Q: How can a nanobody grip a site where greasy loop residues lie among positively charged side chains? The target is a YokE-like PH domain-containing protein from Halobacteria.

Target: MIDVPGSSDGSDAMHDDAPDSNPLVSCGFQDGTLHVYDERIHIERPGRSKFADKQIRIGDVRDITYEGRLVISYLQIEQAGVENDEGGFLSTPVDENTVHFGRGKRDCAKRARDAIRDAAELW

Starting nanobody: EVQLVESGGGLVQPGRSLTLSCAASGSTISNDVMGWYRQAPGKQRELVAAIEGSDPSYADSVKGRFTISRDNAKNSIYLQMNSLRPEDTALYYCARPDMVNPGDDYWGQGTQVTVSS

Predicted structure:
Amino acid sequence: MIDVPGSSDGSDAMHDDAPDSNPLVSCGFQDGTLHVYDERIHIERPGRSKFADKQIRIGDVRDITYEGRLVISYLQIEQAGVENDEGGFLSTPVDENTVHFGRGKRDCAKRARDAIRDAAELW
Amino acid sequence: EVQLVESGGGLVQPGRSLTLSCAASGSTISNDVMGWYRQAPGKQRELVAAIEGSDPSYADSVKGRFTISRDNAKNSIYLQMNSLRPEDTALYYCARPDMVNPGDDYWGQGTQVTVSS
């Protein structure tokens, strides 16, 4: 699809749909960078990751879990049509919609959770 | 790739102390999250202590008795175990989480600690 420069179509002015838009929140976690926009979430993965970069429409978000653990915490996004890893008794969940972080990133993770909840109206 | 080698285990009487060591090679572990885990016969492996940078955390069962520490110059972490009890008997493992693929952690082979009179 081609955006024509000079078009008066207002739908092309939504900065939160572009990779270089200003996200509401950006958090660099150890296994990926989470960017939260008004209408989507972008998870950017390191090249060595088992997972590819991913976009999630806010309209597809059903829930978000912040789980504080003794050492490594996680955020997990429940997405319509995607099965989450629930983890085991001794393991953390690991899937395409989960990011992990230590103590230094907890505040950013909480801001991201809150921004997603606000955008998805999940209070 | 990192290799982790634990040492310092042994047979000790209740109330005594041991120091476990975990030496890393192949990669630096400075400022990494590192942990000590243990597994007793017939039980599931459990986290004992962890350190992020220089910030330690402990399982409730060992708080006040065990101390985790880090020596970046030796690329090593340690577990000082005081006031040992028979229920501390276990195979103790050092672990380094994979920073990019959690769940693909690096583990040592373990060192046995047996607390018995």
């Amino acid at each position: 699809m081609i955006d024509v420069p000079g078009s008066s179509d207002g739908s092309d002015a939504m900065h939160d749909d572009a990779p270089d838009s200003n996200p509401l929140v950006s958090c660099g976690f150890q296994d990926g960078t989470l960017h939260v926009y008004d209408e989507r979430i972008h998870i950017e993965r390191p090249g060595r990751s088992k997972f590819a970069d991913k976009q999630i429409r806010i309209g597809d978000v059903r829930d978000i879990t912040y789980e504080g653990r003794l050492v490594i915490s996680y955020l997990q996004i429940e997405q319509a049509g995607v099965e989450n890893d629930e983890g085991g008794f001794l393991s953390t969940p690991v899937d395409e919609n989960t990011v992990h972080f230590g103590r230094g990133k907890r505040d950013c993770a909480k801001r991201a959770r809150d921004a997603i909840r606000d955008a998805a109206e999940l209070w | 790739e990192v290799q982790l080698v634990e040492s310092g285990g042994g047979l000790v009487q209740p109330g005594r102390s041991l120091t476990l060591s975990c030496a890393a090679s192949g990669s630096t572990i400075s400022n990494d999250v590192m942990g000590w885990y243990r597994q007793a016969p017939g039980k599931q492996r459990e986290l004992v202590a962890a350190i992020e940078g220089s910030d330690p955390s402990y399982a409730d069962s060992v708080k006040g008795r065990f101390t985790i520490s880090r020596d970046n110059a030796k690329n090593s972490i340690y577990l000082q175990m005081n006031s040992l009890r028979p229920e501390d008997t276990a195979l103790y493992y050092c672990a380094r989480p994979d920073m990019v693929n959690p769940g693909d952690d690096y583990w040592g082979q373990g060192t046995q600690v047996t607390v018995s009179s």

A: Nonpolar groups need a close fit, while charges need polar partners or water. All structures and outcomes here are computed, and no experiment supports them. Numbering runs sequentially along each chain rather than by an antibody scheme.

Q: What does V100H+N101Y do in the binder's CDR3?

A: It is predicted to be harmful. In the parent sequence, the best design so far, Val100 rests against target Pro46, Arg48 and Ser49, while Asn101 hydrogen-bonds to the backbone of target Arg48 and Lys50. The mutant cannot be placed reliably, perhaps because two rings crowd this loop.

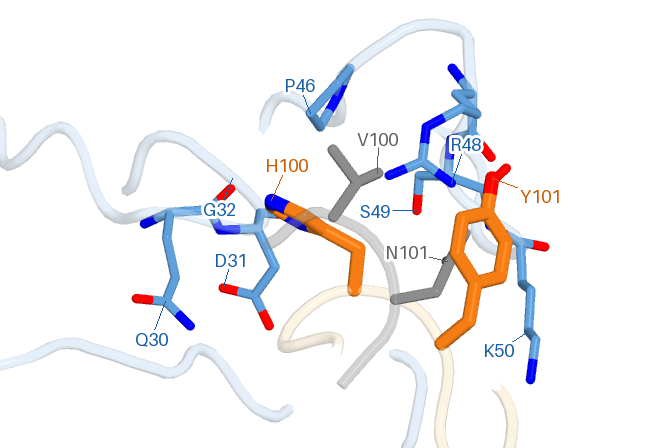
V100H+N101Y overlaid on the parent pose, with old side chains gray, new ones orange and target residues, including Arg48 and Lys50, blue. Throughout, dashed lines are the polar contacts of just the one model drawn; the description keeps to bonds found in a majority of the models.

Q: And P97Y+V100A, in the same loop?

A: That is expected to hurt. Binder Pro97, which touches target Ile72, becomes much bulkier, while Val100 loses carbons available for packing. No dependable pose emerges, and either change could be responsible.

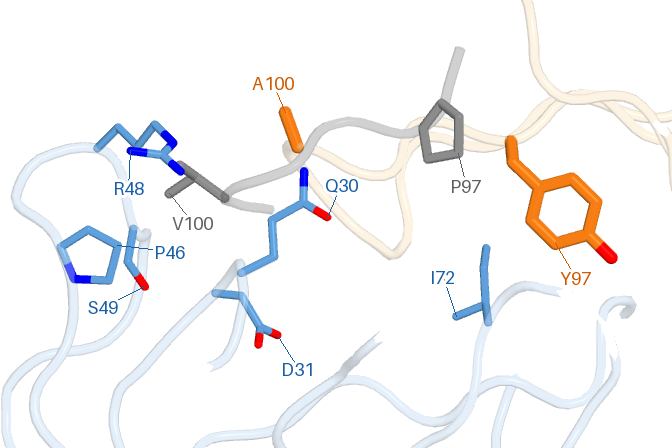
P97Y+V100A near target Pro46, Arg48 and Ile72.

Q: What about S57A+Y58A in CDR2?

A: This pair is predicted to be helpful and enters the parent sequence. Binder Ala57 lies against target Leu70 as serine did, and position 58 only grazes it either way. Shedding a hydroxyl beside leucine may suit that nonpolar surface, though the contacts show no clear difference.

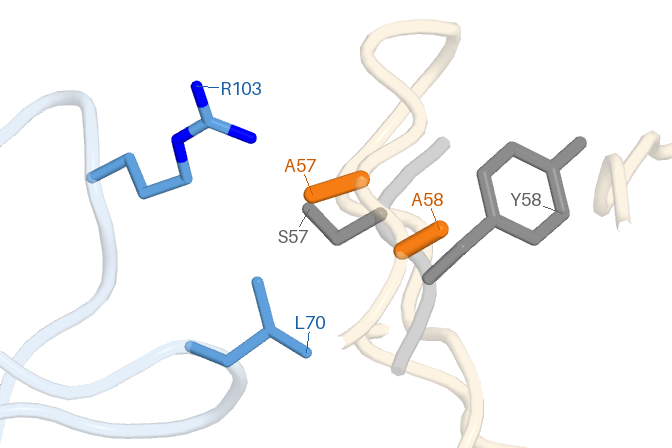
S57A+Y58A beside target Leu70 and Arg103.

Q: How does V33Q+A57L fare, spanning CDR1 and CDR2?

A: It is expected to be a weaker binder. Position 33 trades packing against target Val71 and Ile72 for a hydrogen bond to Gln30. Binder Leu57 reaches target Arg103 as well as Leu70, but binder Glu52 loses its Gly102 contact and its bond to the Arg103 backbone. The gains apparently fail to cover the losses.

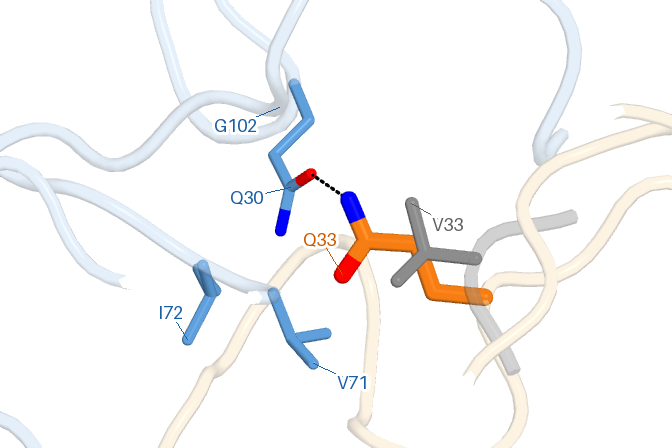
V33Q among target Gln30, Val71 and Ile72.

Q: What happens with A58Y+D104W?

A: It is predicted to destabilize the complex greatly. Binder Ala58 and CDR3's Asp104 only skim target Leu70 and Lys50, respectively, yet the mutant has no convincing placement. Replacing an acid near lysine with a large ring may be costly.

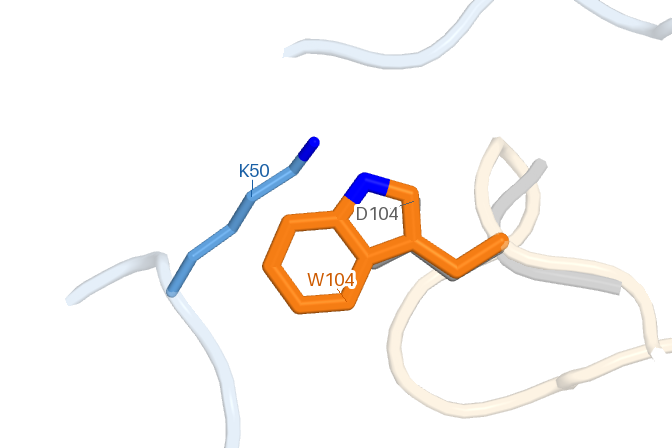
D104W beside target Lys50.

Q: And replacing two prolines, P56L+P97L?

A: This is expected to hurt. The binder's Pro56 brushes target Arg103 and its Pro97 meets Ile72, but neither leucine keeps a stable contact. Binder Glu52 again loses its Gly102 packing and backbone bond. The rigid prolines may help shape these loops.

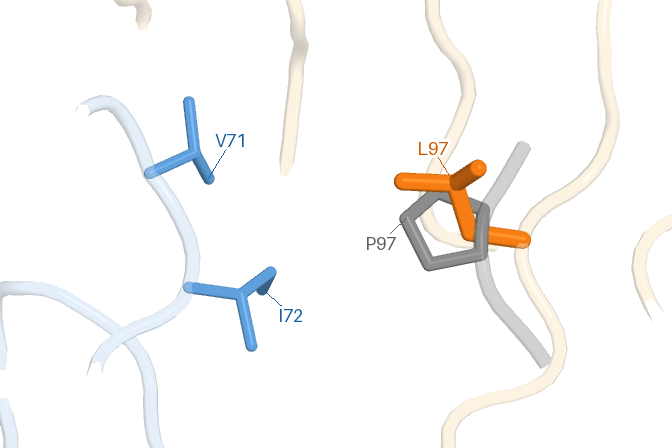
P97L near target Val71 and Ile72.

Q: What of A59W+D104A?

A: It is predicted to be very harmful, leaving no trustworthy pose. Binder Ala59, in CDR2, hardly reaches target Leu70, and Asp104 hardly reaches target Lys50, so contacts explain little. Both mutants lacking Asp104 fare badly, hinting that its charge matters.

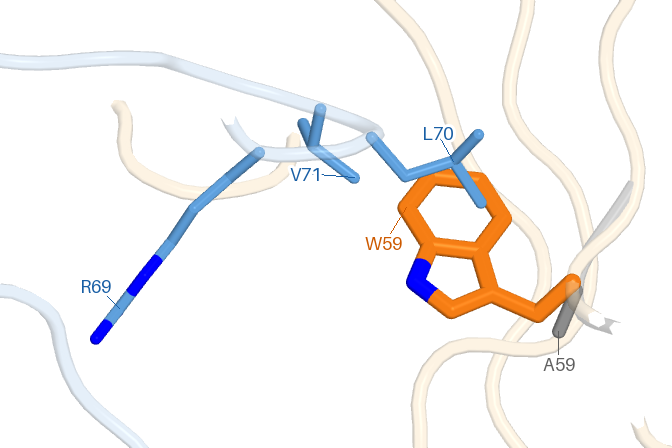
A59W overlaid on the parent pose near target Arg69, Leu70 and Val71.

Q: How about T28D+A58Y?

A: It is predicted to be harmless but brings no gain, so the parent sequence stays. Position 28 in CDR1 has no lasting contact either way, and Tyr58 just grazes target Leu70. Tyrosine seems tolerated there, which suggests that S57A and D104W drove their pairs' outcomes.

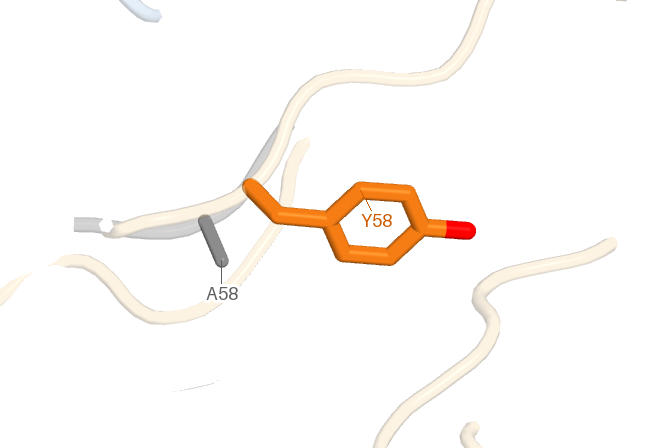
A58Y, with no target residue close enough to draw.

Q: What does A50W+E52T do in CDR2?

A: Weaker binding is expected. Binder Ala50 touches target Val71, and tryptophan adds packing and a backbone hydrogen bond with Leu70. However, Thr52 gives up glutamate's hold on target Gly102 and Arg103, and binder Ala57 leaves Leu70. New contacts can come at their neighbors' expense.

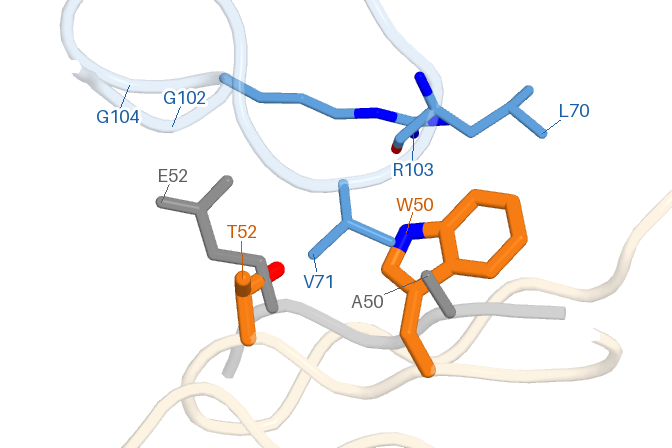
A50W+E52T near target Leu70, Val71, Gly102 and Arg103.

Q: And E52K+M99L?

A: The pair is predicted to destabilize the complex, and its pose is uncertain. Lysine puts a positive charge where Glu52 met target Arg103, plausibly causing repulsion. Branching the binder's residue 99, which lies against target Gln30, may also contribute.

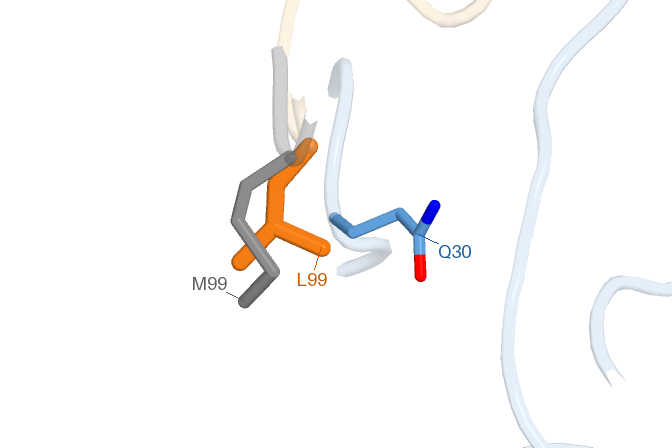
M99L beside target Gln30.

Q: What follows from D98S+V100I in CDR3?

A: It is expected to hurt badly, with no reliable pose. Serine cannot replace the salt bridge from binder Asp98 to target Arg48, and isoleucine adds bulk against the same target loop. The lost charge is a likely cause, but is not isolated.

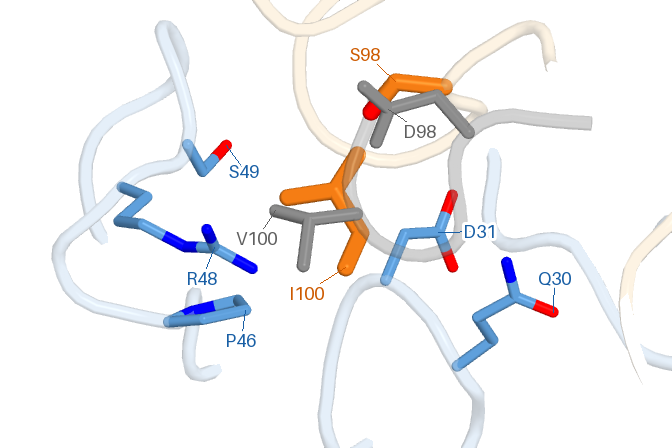
D98S+V100I near target Pro46, Arg48 and Ser49.

Q: And P97T+D105V, also in CDR3?

A: This is expected to be a much stronger binder, and it becomes the parent sequence. Thr97 keeps the contact with target Ile72, while position 105 has no steady partner before or after. In this design, binder Asp104 forms a salt bridge with target Lys50, and binder Met99 also reaches Ile72. The loop may settle better, though neither change can take sole credit.

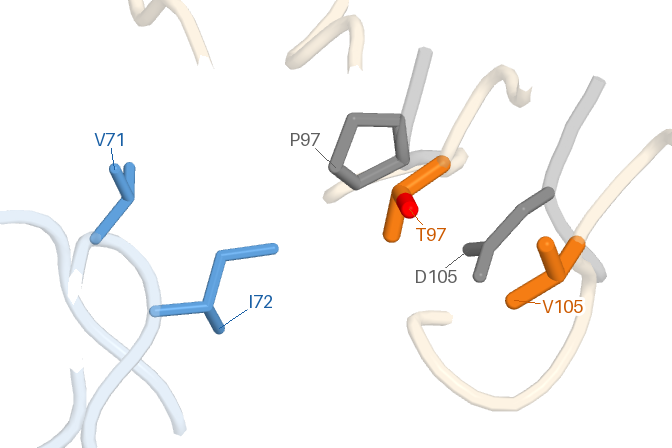
P97T+D105V with target Val71 and Ile72.

Q: How does T97L+N101H compare?

A: It is predicted to be very harmful. Leu97 adds contact with target Val71, but His101 keeps the backbone bond only to target Arg48, losing that to Lys50. The binder's Val33 leaves Ile72, its Pro102 leaves Asp31, and its Asp104 salt bridge breaks. The larger residues may displace the loop.

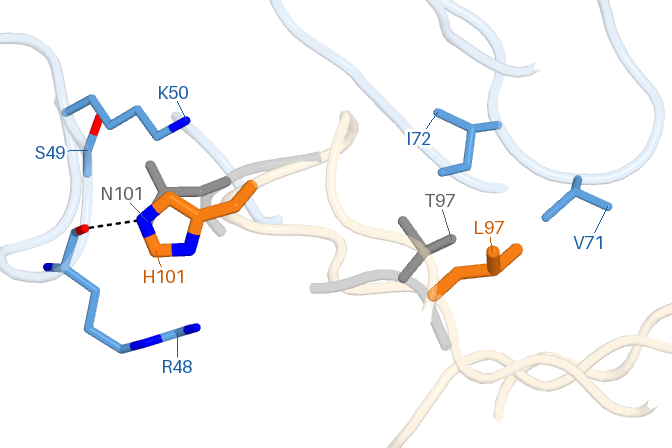
T97L+N101H near target Arg48, Lys50, Val71 and Ile72.

Q: What about D98H+N101D?

A: Severe destabilization of the complex is predicted, with no credible placement. Histidine removes the acid paired with target Arg48. Aspartate at binder position 101 lacks asparagine's side-chain hydrogen-bond donor, so it probably suits the target backbone poorly.

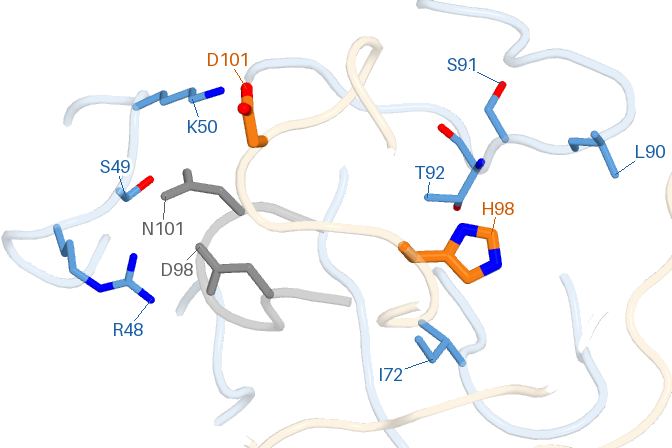
D98H+N101D overlaid on the parent pose near target Arg48, Ser49 and Lys50.

Q: And T97F+M99L?

A: It is expected to be a much weaker binder. Phe97 touches target Val71 as well as Ile72, and the binder's framework Leu47 also gains Val71. Leu99 adds a backbone hydrogen bond with target Gln30 but loses methionine's reach to Ile72. These contacts, mostly gains, do not readily explain so large a drop.

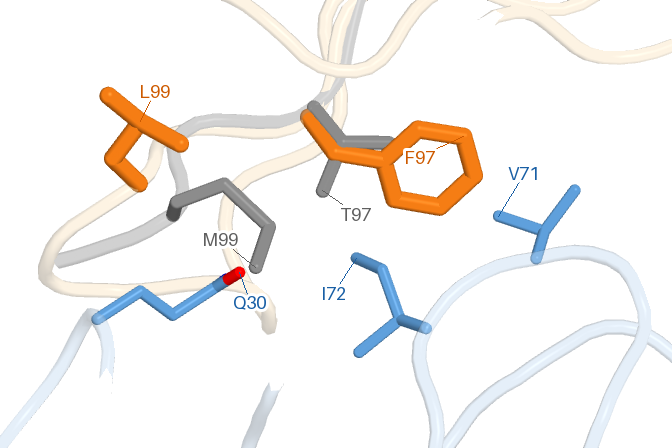
T97F+M99L near target Gln30, Val71 and Ile72.

Q: What does P56Y+V100S do?

A: It is expected to hurt greatly, and no pose is dependable. Binder Pro56 only brushes target Arg103 but may shape CDR2. Small, polar serine probably cannot reproduce valine's packing against target Arg48 and Ser49.

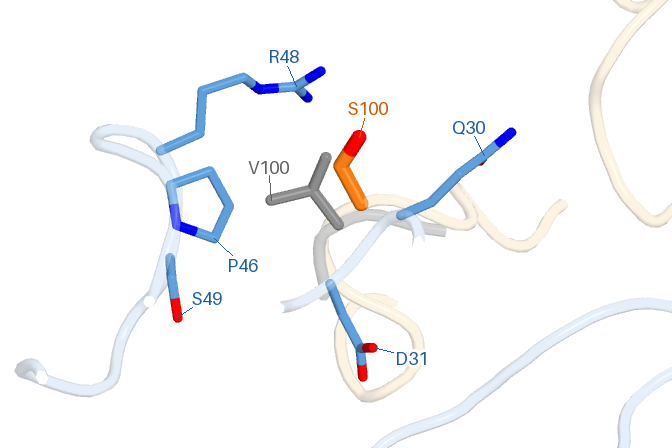
V100S near target Pro46, Arg48 and Ser49.

Q: Which design comes out best?

A: The one carrying S57A+Y58A+P97T+D105V, predicted to bind far better than the start, with a confidently modelled interface.

Final nanobody: EVQLVESGGGLVQPGRSLTLSCAASGSTISNDVMGWYRQAPGKQRELVAAIEGSDPAAADSVKGRFTISRDNAKNSIYLQMNSLRPEDTALYYCARTDMVNPGDVYWGQGTQVTVSS

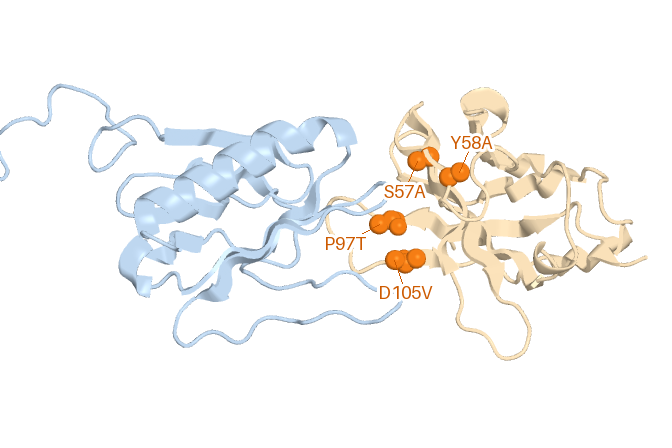
The final complex, with the target pale blue, the binder pale orange and the changed side chains as orange spheres.

Q: So what does this target want from a binder?

A: The predictions favor acids at binder positions 55, 98 and 104, facing target Arg103, Arg48 and Lys50, with binder Glu52 and Asn101 hydrogen-bonding to the target backbone. Over target Leu70, Val71 and Ile72, they favor the binder's compact Val33, Ala50, Ala57 and Thr97, supported by Leu47 and flexible Met99. Binder Val100 fits against the target's Arg48 loop, Pro102 meets target Asp31 and His100, and framework Gln44 and Arg45 cover target Phe89 and Leu90.

They disfavor bulk at 97, rings at 101, replacing Val100, and losing the acids near the target's positive charges. Because the changes come in pairs, each single-position preference remains an inference.